The binder covered a loop and the neighbouring strands of a Por secretion system C-terminal sorting domain-containing protein from Chitinophaga sp. CF118, a surface that mixes exposed backbone, hydrophobic side chains and positive charges. Every structure and effect described here came from computation, and none was measured.

Target: MYRFDGSTGLSGAAKVVVSPNPASSTLVVSTAPTSGAAKKQAASDGWDIREVRLSDKMGNLLRKQLFPAGTSRATINVEGLKPDVYILQTGNGKTFDTQQVIIAR

Starting antibody Fv: VH: EVKLEESGGGLVQPGRSMKLSCVASGFKVSEYNANWVRQSPEKGLEWIAQILTKENNYETYYSDSVKGRFTISRDDSKSSVYLQMKNLRSEDMGIYYCTWTGSSFDNWGQGTSVTVSS VL: DVVMTQTPLSLPVSLGDQASISCRSSQSSNNLFGVVILHWYLQKPGQSPKLLIHRISNRFSGVPDRFSGSGSGTDFTLKISRVEAEDLGVYFCSQVVQPIYTFGGGTKLELK

Computed backbone of the complex, before any changes:
Amino acid sequence: MYRFDGSTGLSGAAKVVVSPNPASSTLVVSTAPTSGAAKKQAASDGWDIREVRLSDKMGNLLRKQLFPAGTSRATINVEGLKPDVYILQTGNGKTFDTQQVIIAR
Amino acid sequence: EVKLEESGGGLVQPGRSMKLSCVASGFKVSEYNANWVRQSPEKGLEWIAQILTKENNYETYYSDSVKGRFTISRDDSKSSVYLQMKNLRSEDMGIYYCTWTGSSFDNWGQGTSVTVSS
Amino acid sequence: DVVMTQTPLSLPVSLGDQASISCRSSQSSNNLFGVVILHWYLQKPGQSPKLLIHRISNRFSGVPDRFSGSGSGTDFTLKISRVEAEDLGVYFCSQVVQPIYTFGGGTKLELK
């Protein structure tokens, strides 16, 4: 079995941006432009959102959602989750980009 | 108080089937993922299977050692999780724990013993 | 597959000693969630495992402060500053790389 930790190098890969943070009902995950006008290159680098996972601080999987090829903006429902720190993993089918996110009310 | 009670273990011949049950009380089972973990002298603790909540369509995951032979399921109305084990082998022998886990929650039952004897 | 290797396999102590238990993962922890999901459990004789430390260094509810966890990358350590009789048993580390949970082989903390 190949590694599930997936982060084998982000050569040319787009970063994802998560908002709002803190969140209360939804998270929006989007492929990050590197700056203003120049960044259709994120799409040309082939980084798109295929999967999003949300886990609690203990590692329990709470949300998992798949997205069509070419997705640049994904919305995740976080209603019902208690205020706390969570772990968001966004995958492009090859590697995952991982961030901590906060849910607050 | 949280209480977890496994049942259904015992002596079984190789190649036969057995179903384990775990009944939980003292918390809302529908909010938590459930797992089966087994313990043997040779392999120590070994995660076997996980089933997610209804919000995640009760998705299931299995260790490679049991995939295709074991099935985890849950019935939230009975506060229960189950493990159907088919085609049992000697390496499946051990104590089977049910576990329920969340962000501030980690509870293991006392285990039910499975002996596979030819 | 991730393999978790614990050392030592057995750790004889006297009450009041410091104790240190190591856990090594076969895979780098720069990994799945950007945060290493590594836990420590204690299994006392005749009991099921109980969570002590989650996410490397965070004590679970009710765990005395004589227990501490540390580490990064592939190397993790559980320390007990003053061993008490209630601390005896088998310690397991575990790593979560969803959907897979992996346990170390255990370290038995026992009296000399």
């Amino acid at each position: 079995m190949y590694r599930f930790d997936g982060s084998t190098g982000l050569s040319g890969a787009a970063k994802v941006v998560v908002s709002p943070n803190p969140a209360s009902s939804t998270l929006v995950v989007s492929t990050a432009p590197t700056s203003g006008a120049a960044k259709k290159q994120a799409a040309s680098d082939g980084w798109d959102i295929r999967e999003v996972r949300l886990s609690d601080k203990m590692g329990n999987l709470l949300r998992k959602q798949l997205f069509p090829a070419g997705t640049s903006r994904a919305t995740i429902n976080v209603e019902g989750l208690k205020p706390d720190v969570y772990i968001l993993q966004t995958g492009n089918g090859k590697t995952f980009d991982t961030q901590q996110v906060i849910i607050a009310r | 108080e949280v209480k977890l009670e496994e049942s259904g273990g015992g002596l079984v011949q190789p190649g036969r089937s057995m179903k384990l049950s775990c009944v939980a009380s003292g918390f809302k089972v529908s909010e938590y993922n459930a797992n089966w973990v087994r313990q043997s002298p040779e392999k120590g603790l070994e995660w076997i299977a996980q089933i997610l909540t209804k919000e995640n369509n009760y998705e299931t995951y299995y260790s490679d050692s049991v995939k295709g032979r074991f099935t985890i399921s849950r019935d939230d109305s009975k506060s229960s999780v189950y493990l159907q084990m088919k085609n049992l082998r000697s390496e499946d022998m051990g104590i089977y724990y049910c576990t329920w886990t969340g962000s501030s929650f980690d509870n293991w039952g006392q285990g039910t013993s499975v002996t596979v004897s030819s | 597959d991730v393999v978790m290797t614990q050392t030592p396999l057995s750790l004889p102590v006297s009450l009041g000693d410091q104790a240190s238990i190591s856990c090594r993962s076969s895979q780098s922890s720069n990994n799945l969630f950007g945060v290493v999901i590594l836990h420590w459990y204690l299994q006392k004789p005749g009991q099921s495992p109980k969570l002590l430390i989650h996410r490397i260094s965070n004590r679970f509810s009710g765990v005395p402060d004589r227990f501490s966890g540390s580490g990064s990358g592939t190397d993790f350590t559980l320390k007990i500053s003053r061993v008490e009789a209630e601390d005896l048993g088998v310690y397991f580390c575990s790593q979560v790389v969803q959907p897979i949970y992996t346990f170390g082989g255990g370290t038995k903390l026992e009296l000399k």

Numbering runs sequentially along each chain. Binder residues are marked heavy or light, and the baseline is the best design so far.

## Trial 1

The first substitutions were heavy E55H and G102D. The glutamate had formed a salt bridge with target R63, and the glycine backbone a hydrogen bond with target N60. The prediction classed the pair as roughly affinity-neutral, so the baseline stayed. In a shifted pose, the histidine hydrogen-bonded to and packed against R63, perhaps replacing the bridge, while the aspartate only grazed the target.

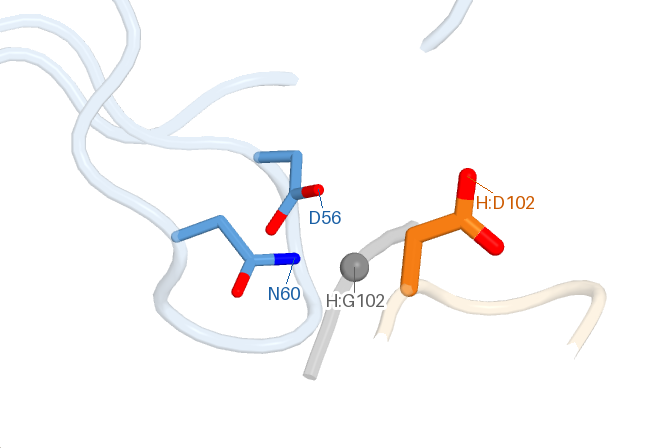
Heavy G102D near target D56 and N60, with the old side chain gray, the new one orange and target residues blue. These views use one predicted model apiece and draw its polar contacts as dashes; some don't hold up in repeat predictions, and the text doesn't count them.

## Trial 2

Heavy N56 had hydrogen-bonded to the target L62 backbone, heavy T101 to target N60, and light V96 had brushed target G59. Given heavy N56D and T101S with light V96A, the model expected greatly diminished binding. No reliable pose emerged. Disturbing two hydrogen-bonding residues at once may have been the cause.

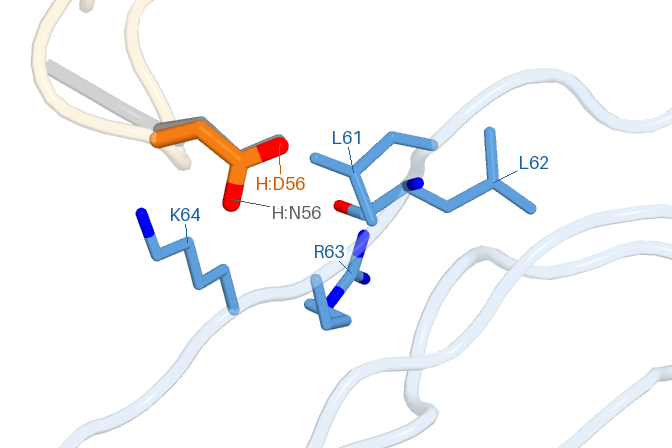
Heavy N56D laid onto the earlier pose, beside target L61 through K64.

## Trial 3

Heavy G102P and D106G came with light N30T. The glycine had bonded to target N60, the aspartate had grazed target M58, and the asparagine had no steady contact. Against the baseline, the variant was predicted to bind far more weakly, and its placement was uncertain. Proline lacks a backbone NH and stiffens a loop, making it a plausible but unproven culprit.

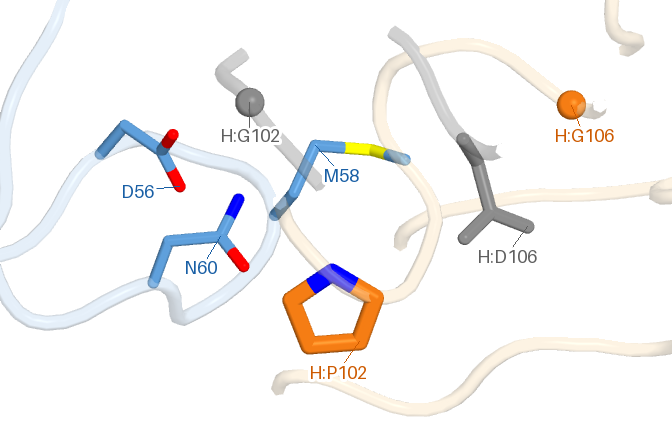
Heavy G102P and D106G laid onto the earlier pose, near target D56, M58 and N60.

## Trial 4

Heavy E55S removed the bridge to target R63, light F33K replaced a ring packed on target Q89, and light P99Q changed a residue without steady contact. Together they helped predicted binding and became the baseline. The pose shifted, with the new glutamine against target L61, the lysine skimming the surface and the serine free. Added packing on the leucine may have contributed, and the salt bridge was evidently dispensable.

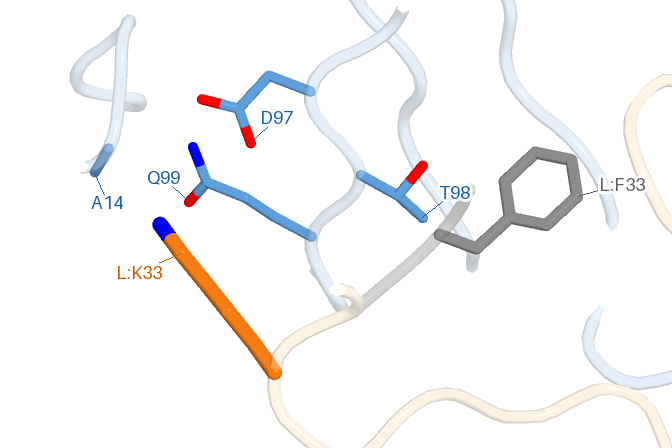
Light F33K near target A14, T98 and Q99, with the old binder laid onto the new pose.

## Trial 5

Light R55N and Q99R replaced residues resting on target K57 and L61, respectively. Predicted affinity worsened sharply, and no dependable pose remained. Asparagine may have been too short to reach the lysine, or arginine ill-suited to the leucine.

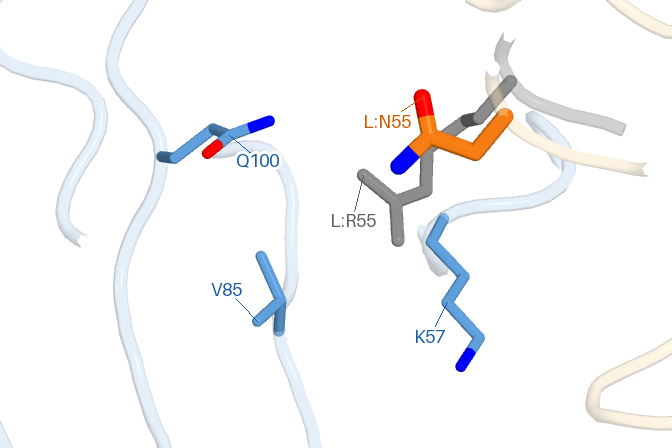
Light R55N with target K57, V85 and Q100.

## Trial 6

Next came light L32T, V35L and I37L. The original residues had, in order, grazed target T98, packed on target I87 and Q100, and packed on target G59 and I87. By the model's reckoning, the variant bound about as well as the baseline, which stayed. The pose moved: light T32 packed on T98, light L35 spread over target F4 and T98 through Q100, and light L37 kept its predecessor's partners. The broader contact brought no net gain.

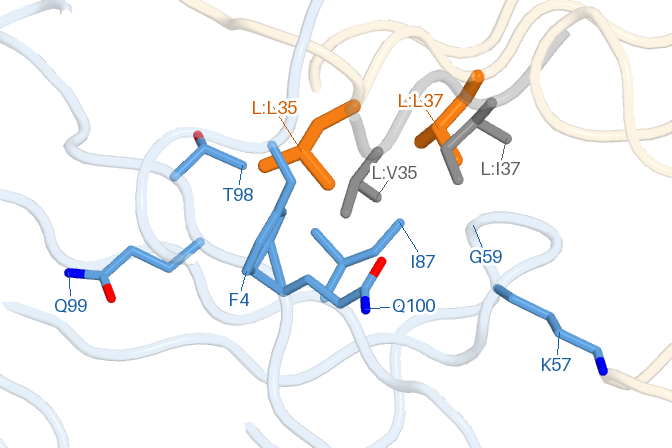
Light V35L and I37L among target F4, G59, I87 and T98 through Q100.

## Trial 7

Heavy G102T changed a residue now only brushing target D56, M58 and N60, while light Q99M changed one lying on target L61. The modelled effect was about neutral, leaving the baseline in place. Methionine kept the leucine contact, suggesting that the glutamine's amide was unnecessary. The threonine made little contact, and heavy S103 lost its hold on target D56.

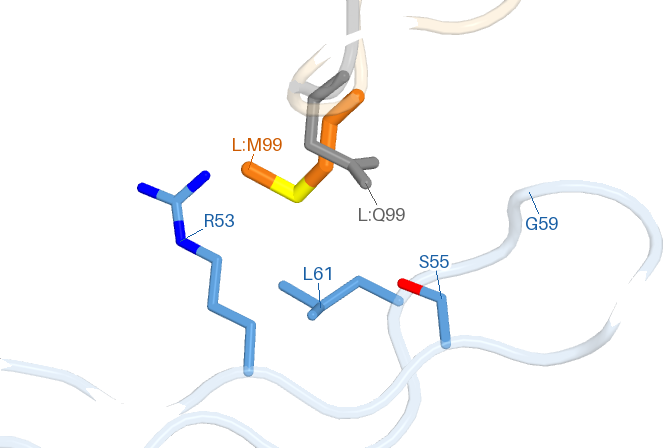
Light Q99M beside target G59 and L61.

## Trial 8

Heavy E59 had formed a salt bridge with target K64, and light I37 had covered target G59 and I87. With heavy E59H and light I37A, expected binding fell steeply. The model could not place the binder reliably. Losing the charge pair, the hydrophobic bulk or both could explain that.

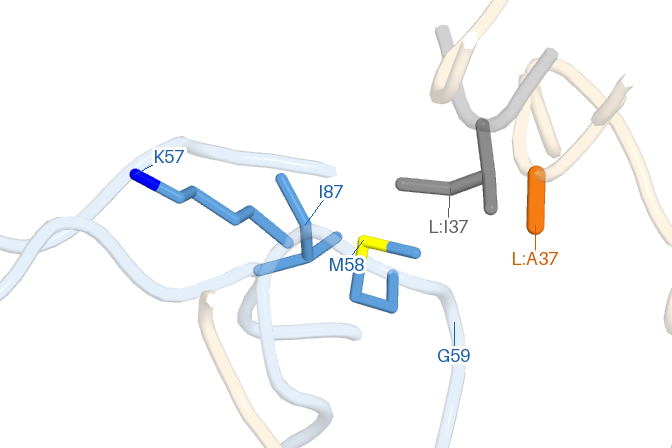
Light I37A near target M58, G59 and I87.

## Trial 9

Light K33L replaced a lysine skimming target A14, T98 and Q99, and light I37T replaced the isoleucine on target G59 and I87. This variant was predicted to bind more weakly than the baseline. In a shifted pose, the leucine had no steady partner and the threonine barely reached the target. Glycine leaves its backbone exposed, and a smaller, polar residue probably covered it less well.

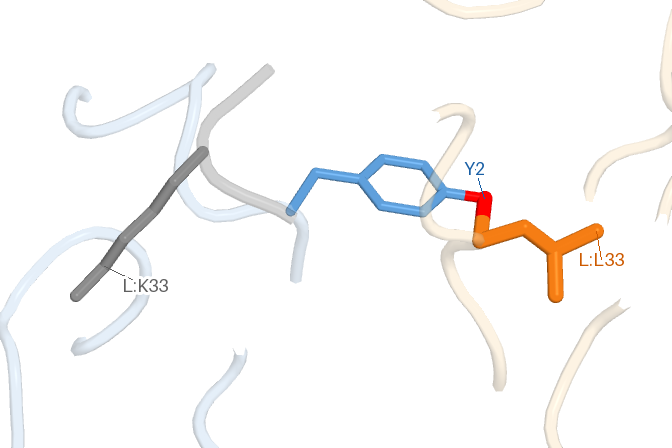
Light K33L and target Y2, with the old binder laid onto the new pose.

## Trial 10

Heavy N56V gave up a hydrogen bond to the target L62 backbone, and light V35F enlarged a residue packed on target I87 and Q100. The pair helped in the prediction and became the baseline. The new valine lay along target L61 through K64, the phenylalanine added target T98, and heavy S55 gained hydrogen bonds to target L62 and R63. Better packing on both flanks seems likely, though neither substitution was tried alone.

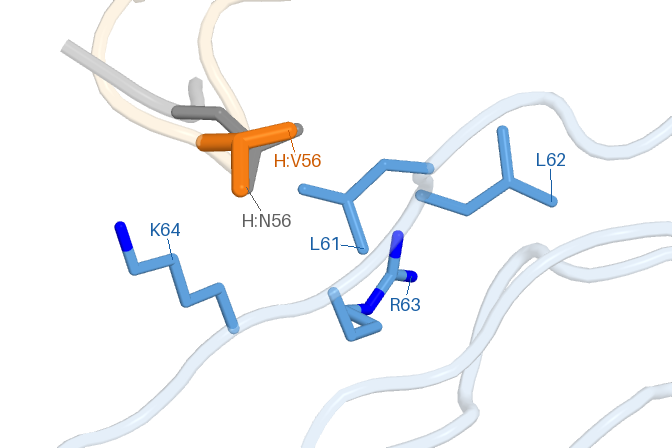
Heavy N56V alongside target L61 through K64.

## Trial 11

Heavy T101E joined light N31L and I37L, at positions that had respectively hydrogen-bonded to target N60, grazed target T98 and packed on target G59. Predicted affinity dropped far below the baseline. The glutamate lost the hydrogen bond, light L31 had no steady contact, and heavy V56 lost some packing. Light L37 still covered G59 and had been tolerated earlier, so suspicion fell mainly on the longer, charged glutamate.

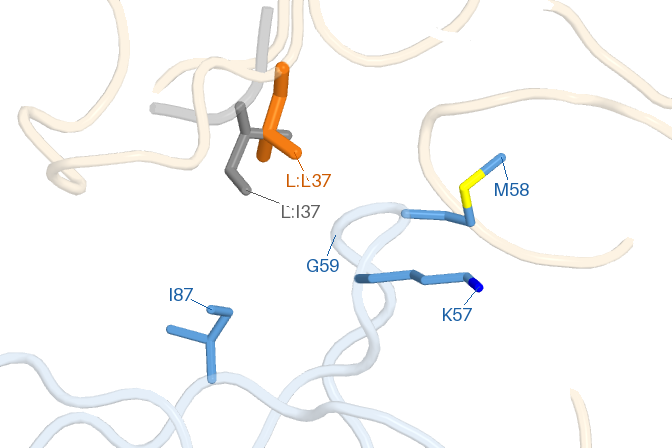
Light I37L near target K57, M58, G59 and I87.

## Trial 12

Heavy N33Y and light R55K altered residues hydrogen-bonded to the backbone of target L61 and K57, respectively; the arginine also packed on K57. The model judged this a much weaker binder and found no convincing pose. Tyrosine may have crowded a site suited to a small amide, and lysine cannot reproduce arginine's bonding geometry.

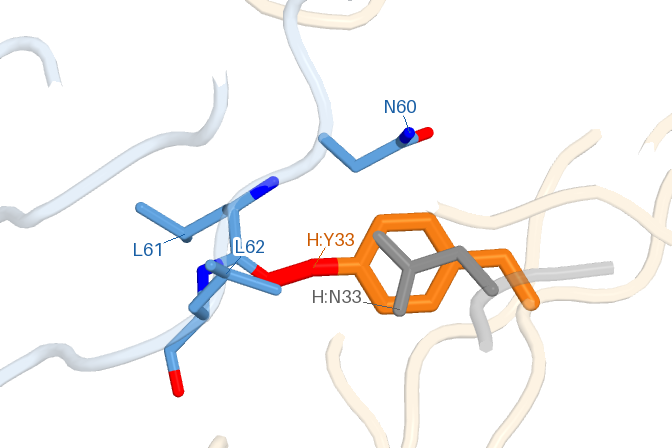
Heavy N33Y beside target N60, L61 and L62.

## Trial 13

Heavy V56A trimmed the valine lying along target L61 through K64, and light Y101L replaced a ring brushing target G59 and N60. The computed outcome was about neutral, and the baseline stayed. Both new residues made little or no contact, while heavy G102 regained its backbone bond to N60. That may have compensated, or the valine's packing mattered less than it appeared to.

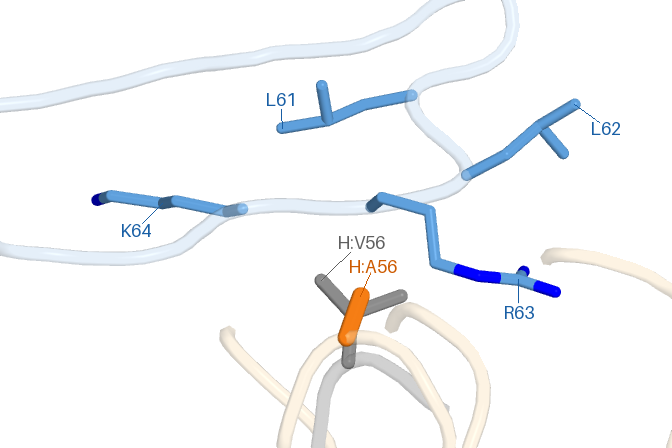
Heavy V56A alongside target L61 through K64.

## Trial 14

Heavy N33 had bonded to the target L61 backbone, and heavy E59 had paired with target K64. Given heavy N33F and E59D, the model expected much poorer binding, with no trustworthy pose. Phenylalanine cannot make that hydrogen bond, and aspartate keeps the charge but shortens the reach. Both positions had now featured in two large losses, always alongside another substitution.

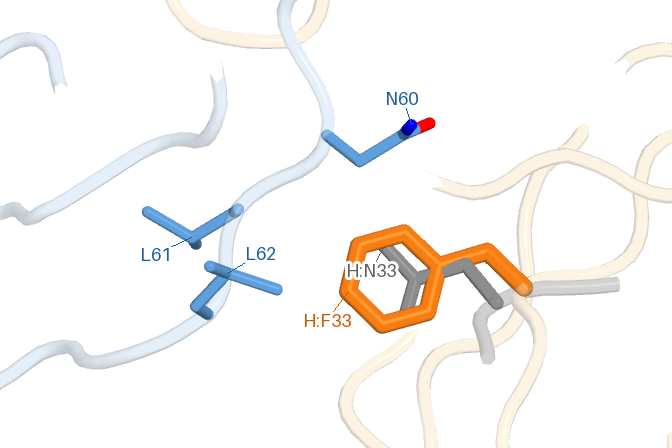
Heavy N33F beside target N60, L61 and L62.

## Trial 15

Light I37L and Y101R changed the residue packed on target G59 and the one grazing target G59 and N60. The variant was predicted to bind more tightly and became the baseline. Both new residues kept much the same contacts, and light Q99 lost its packing on target L61. These contacts do not explain the gain.

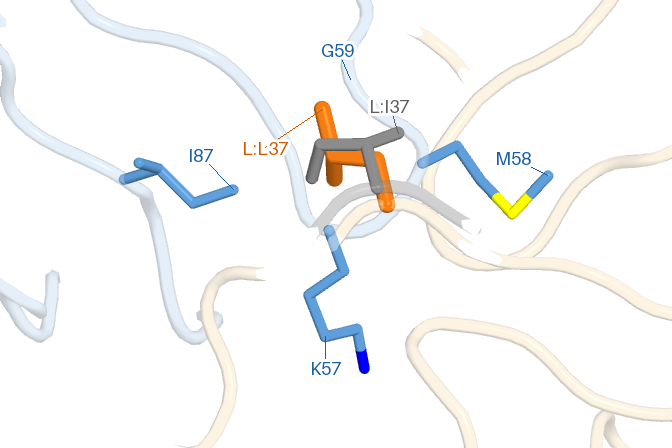
Light I37L near target K57, M58, G59 and I87.

## Trial 16

Heavy L52V shortened a residue packed on target L61, and light N31L replaced one brushing target F4. Predicted binding hardly changed, so neither was kept. The valine barely reached L61, but light Q99 packed there again, possibly making up the difference. Light L31 only skimmed target T98.

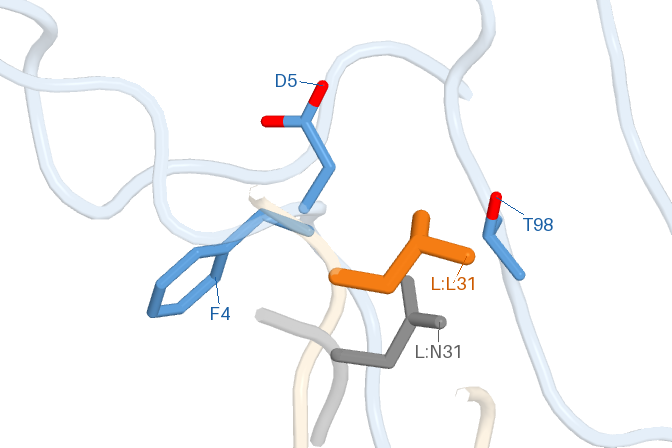
Light N31L near target F4, D5 and T98.

## Trial 17

Heavy S103K came with light H54Y and Q99L. The serine backbone had bonded to target D56, the histidine had packed on target K57 and M58, and the glutamine had grazed target G59 and L61. Modelled affinity worsened. The lysine kept the backbone bond and reached target L62 and G80, the tyrosine kept both partners, and the leucine packed on L61. However, the pose shifted and light L51 left M58, so the added bulk may have disturbed the fit.

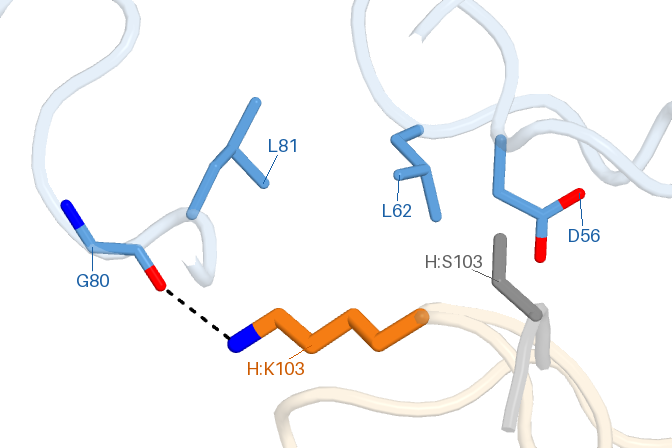
Heavy S103K near target D56, L62 and G80, with the old binder laid onto the new pose.

## Trial 18

Light N31L, L32I and V97R changed residues that had lightly touched target F4, T98 and F4, respectively. By the model's reckoning, this was about as good a binder as the baseline, which stayed. Only the isoleucine made steady contact, on T98, consistent with a tolerant rim.

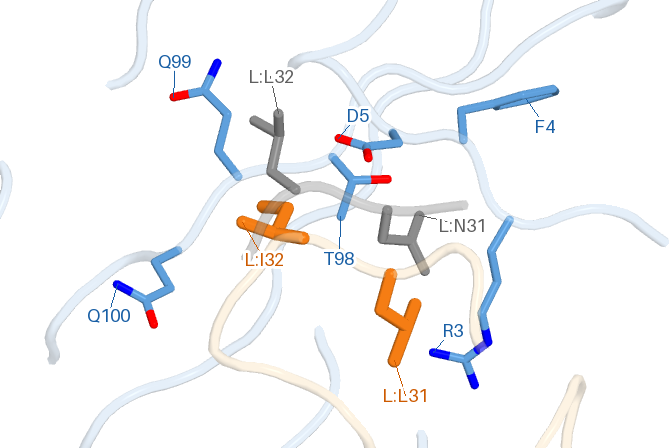
Light L32I and N31L near target F4 and T98.

## What the target wants

The best design came from trial 15, carrying heavy E55S and N56V with light F33K, V35F, I37L, P99Q and Y101R. Its predicted binding was far better than the start's, with moderate confidence in the interface.

Final design: VH: EVKLEESGGGLVQPGRSMKLSCVASGFKVSEYNANWVRQSPEKGLEWIAQILTKSVNYETYYSDSVKGRFTISRDDSKSSVYLQMKNLRSEDMGIYYCTWTGSSFDNWGQGTSVTVSS VL: DVVMTQTPLSLPVSLGDQASISCRSSQSSNNLKGFVLLHWYLQKPGQSPKLLIHRISNRFSGVPDRFSGSGSGTDFTLKISRVEAEDLGVYFCSQVVQQIRTFGGGTKLELK

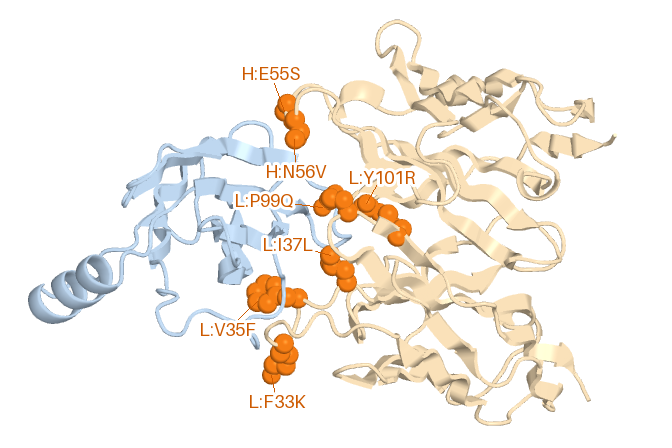
The final complex, with the target pale blue, the binder pale orange and substituted side chains as orange spheres.

The predictions favored compact polar residues facing the target's central loop: heavy N33 bonding to the L61 backbone and heavy T101 to N60. They also favored keeping heavy E59 opposite target K64, light R55 on target K57, and light H39, L51 and H54 around target M58. For packing, they favored leucine or isoleucine at light 37 over target G59, with a small hydrophobic residue at heavy 56 and phenylalanine at light 35 on the flanks.

The changes to avoid, judging from combined substitutions, were aromatics at heavy 33, glutamate at heavy 101, proline at heavy 102, shorter side chains at heavy 59 or light 55, and small residues at light 37.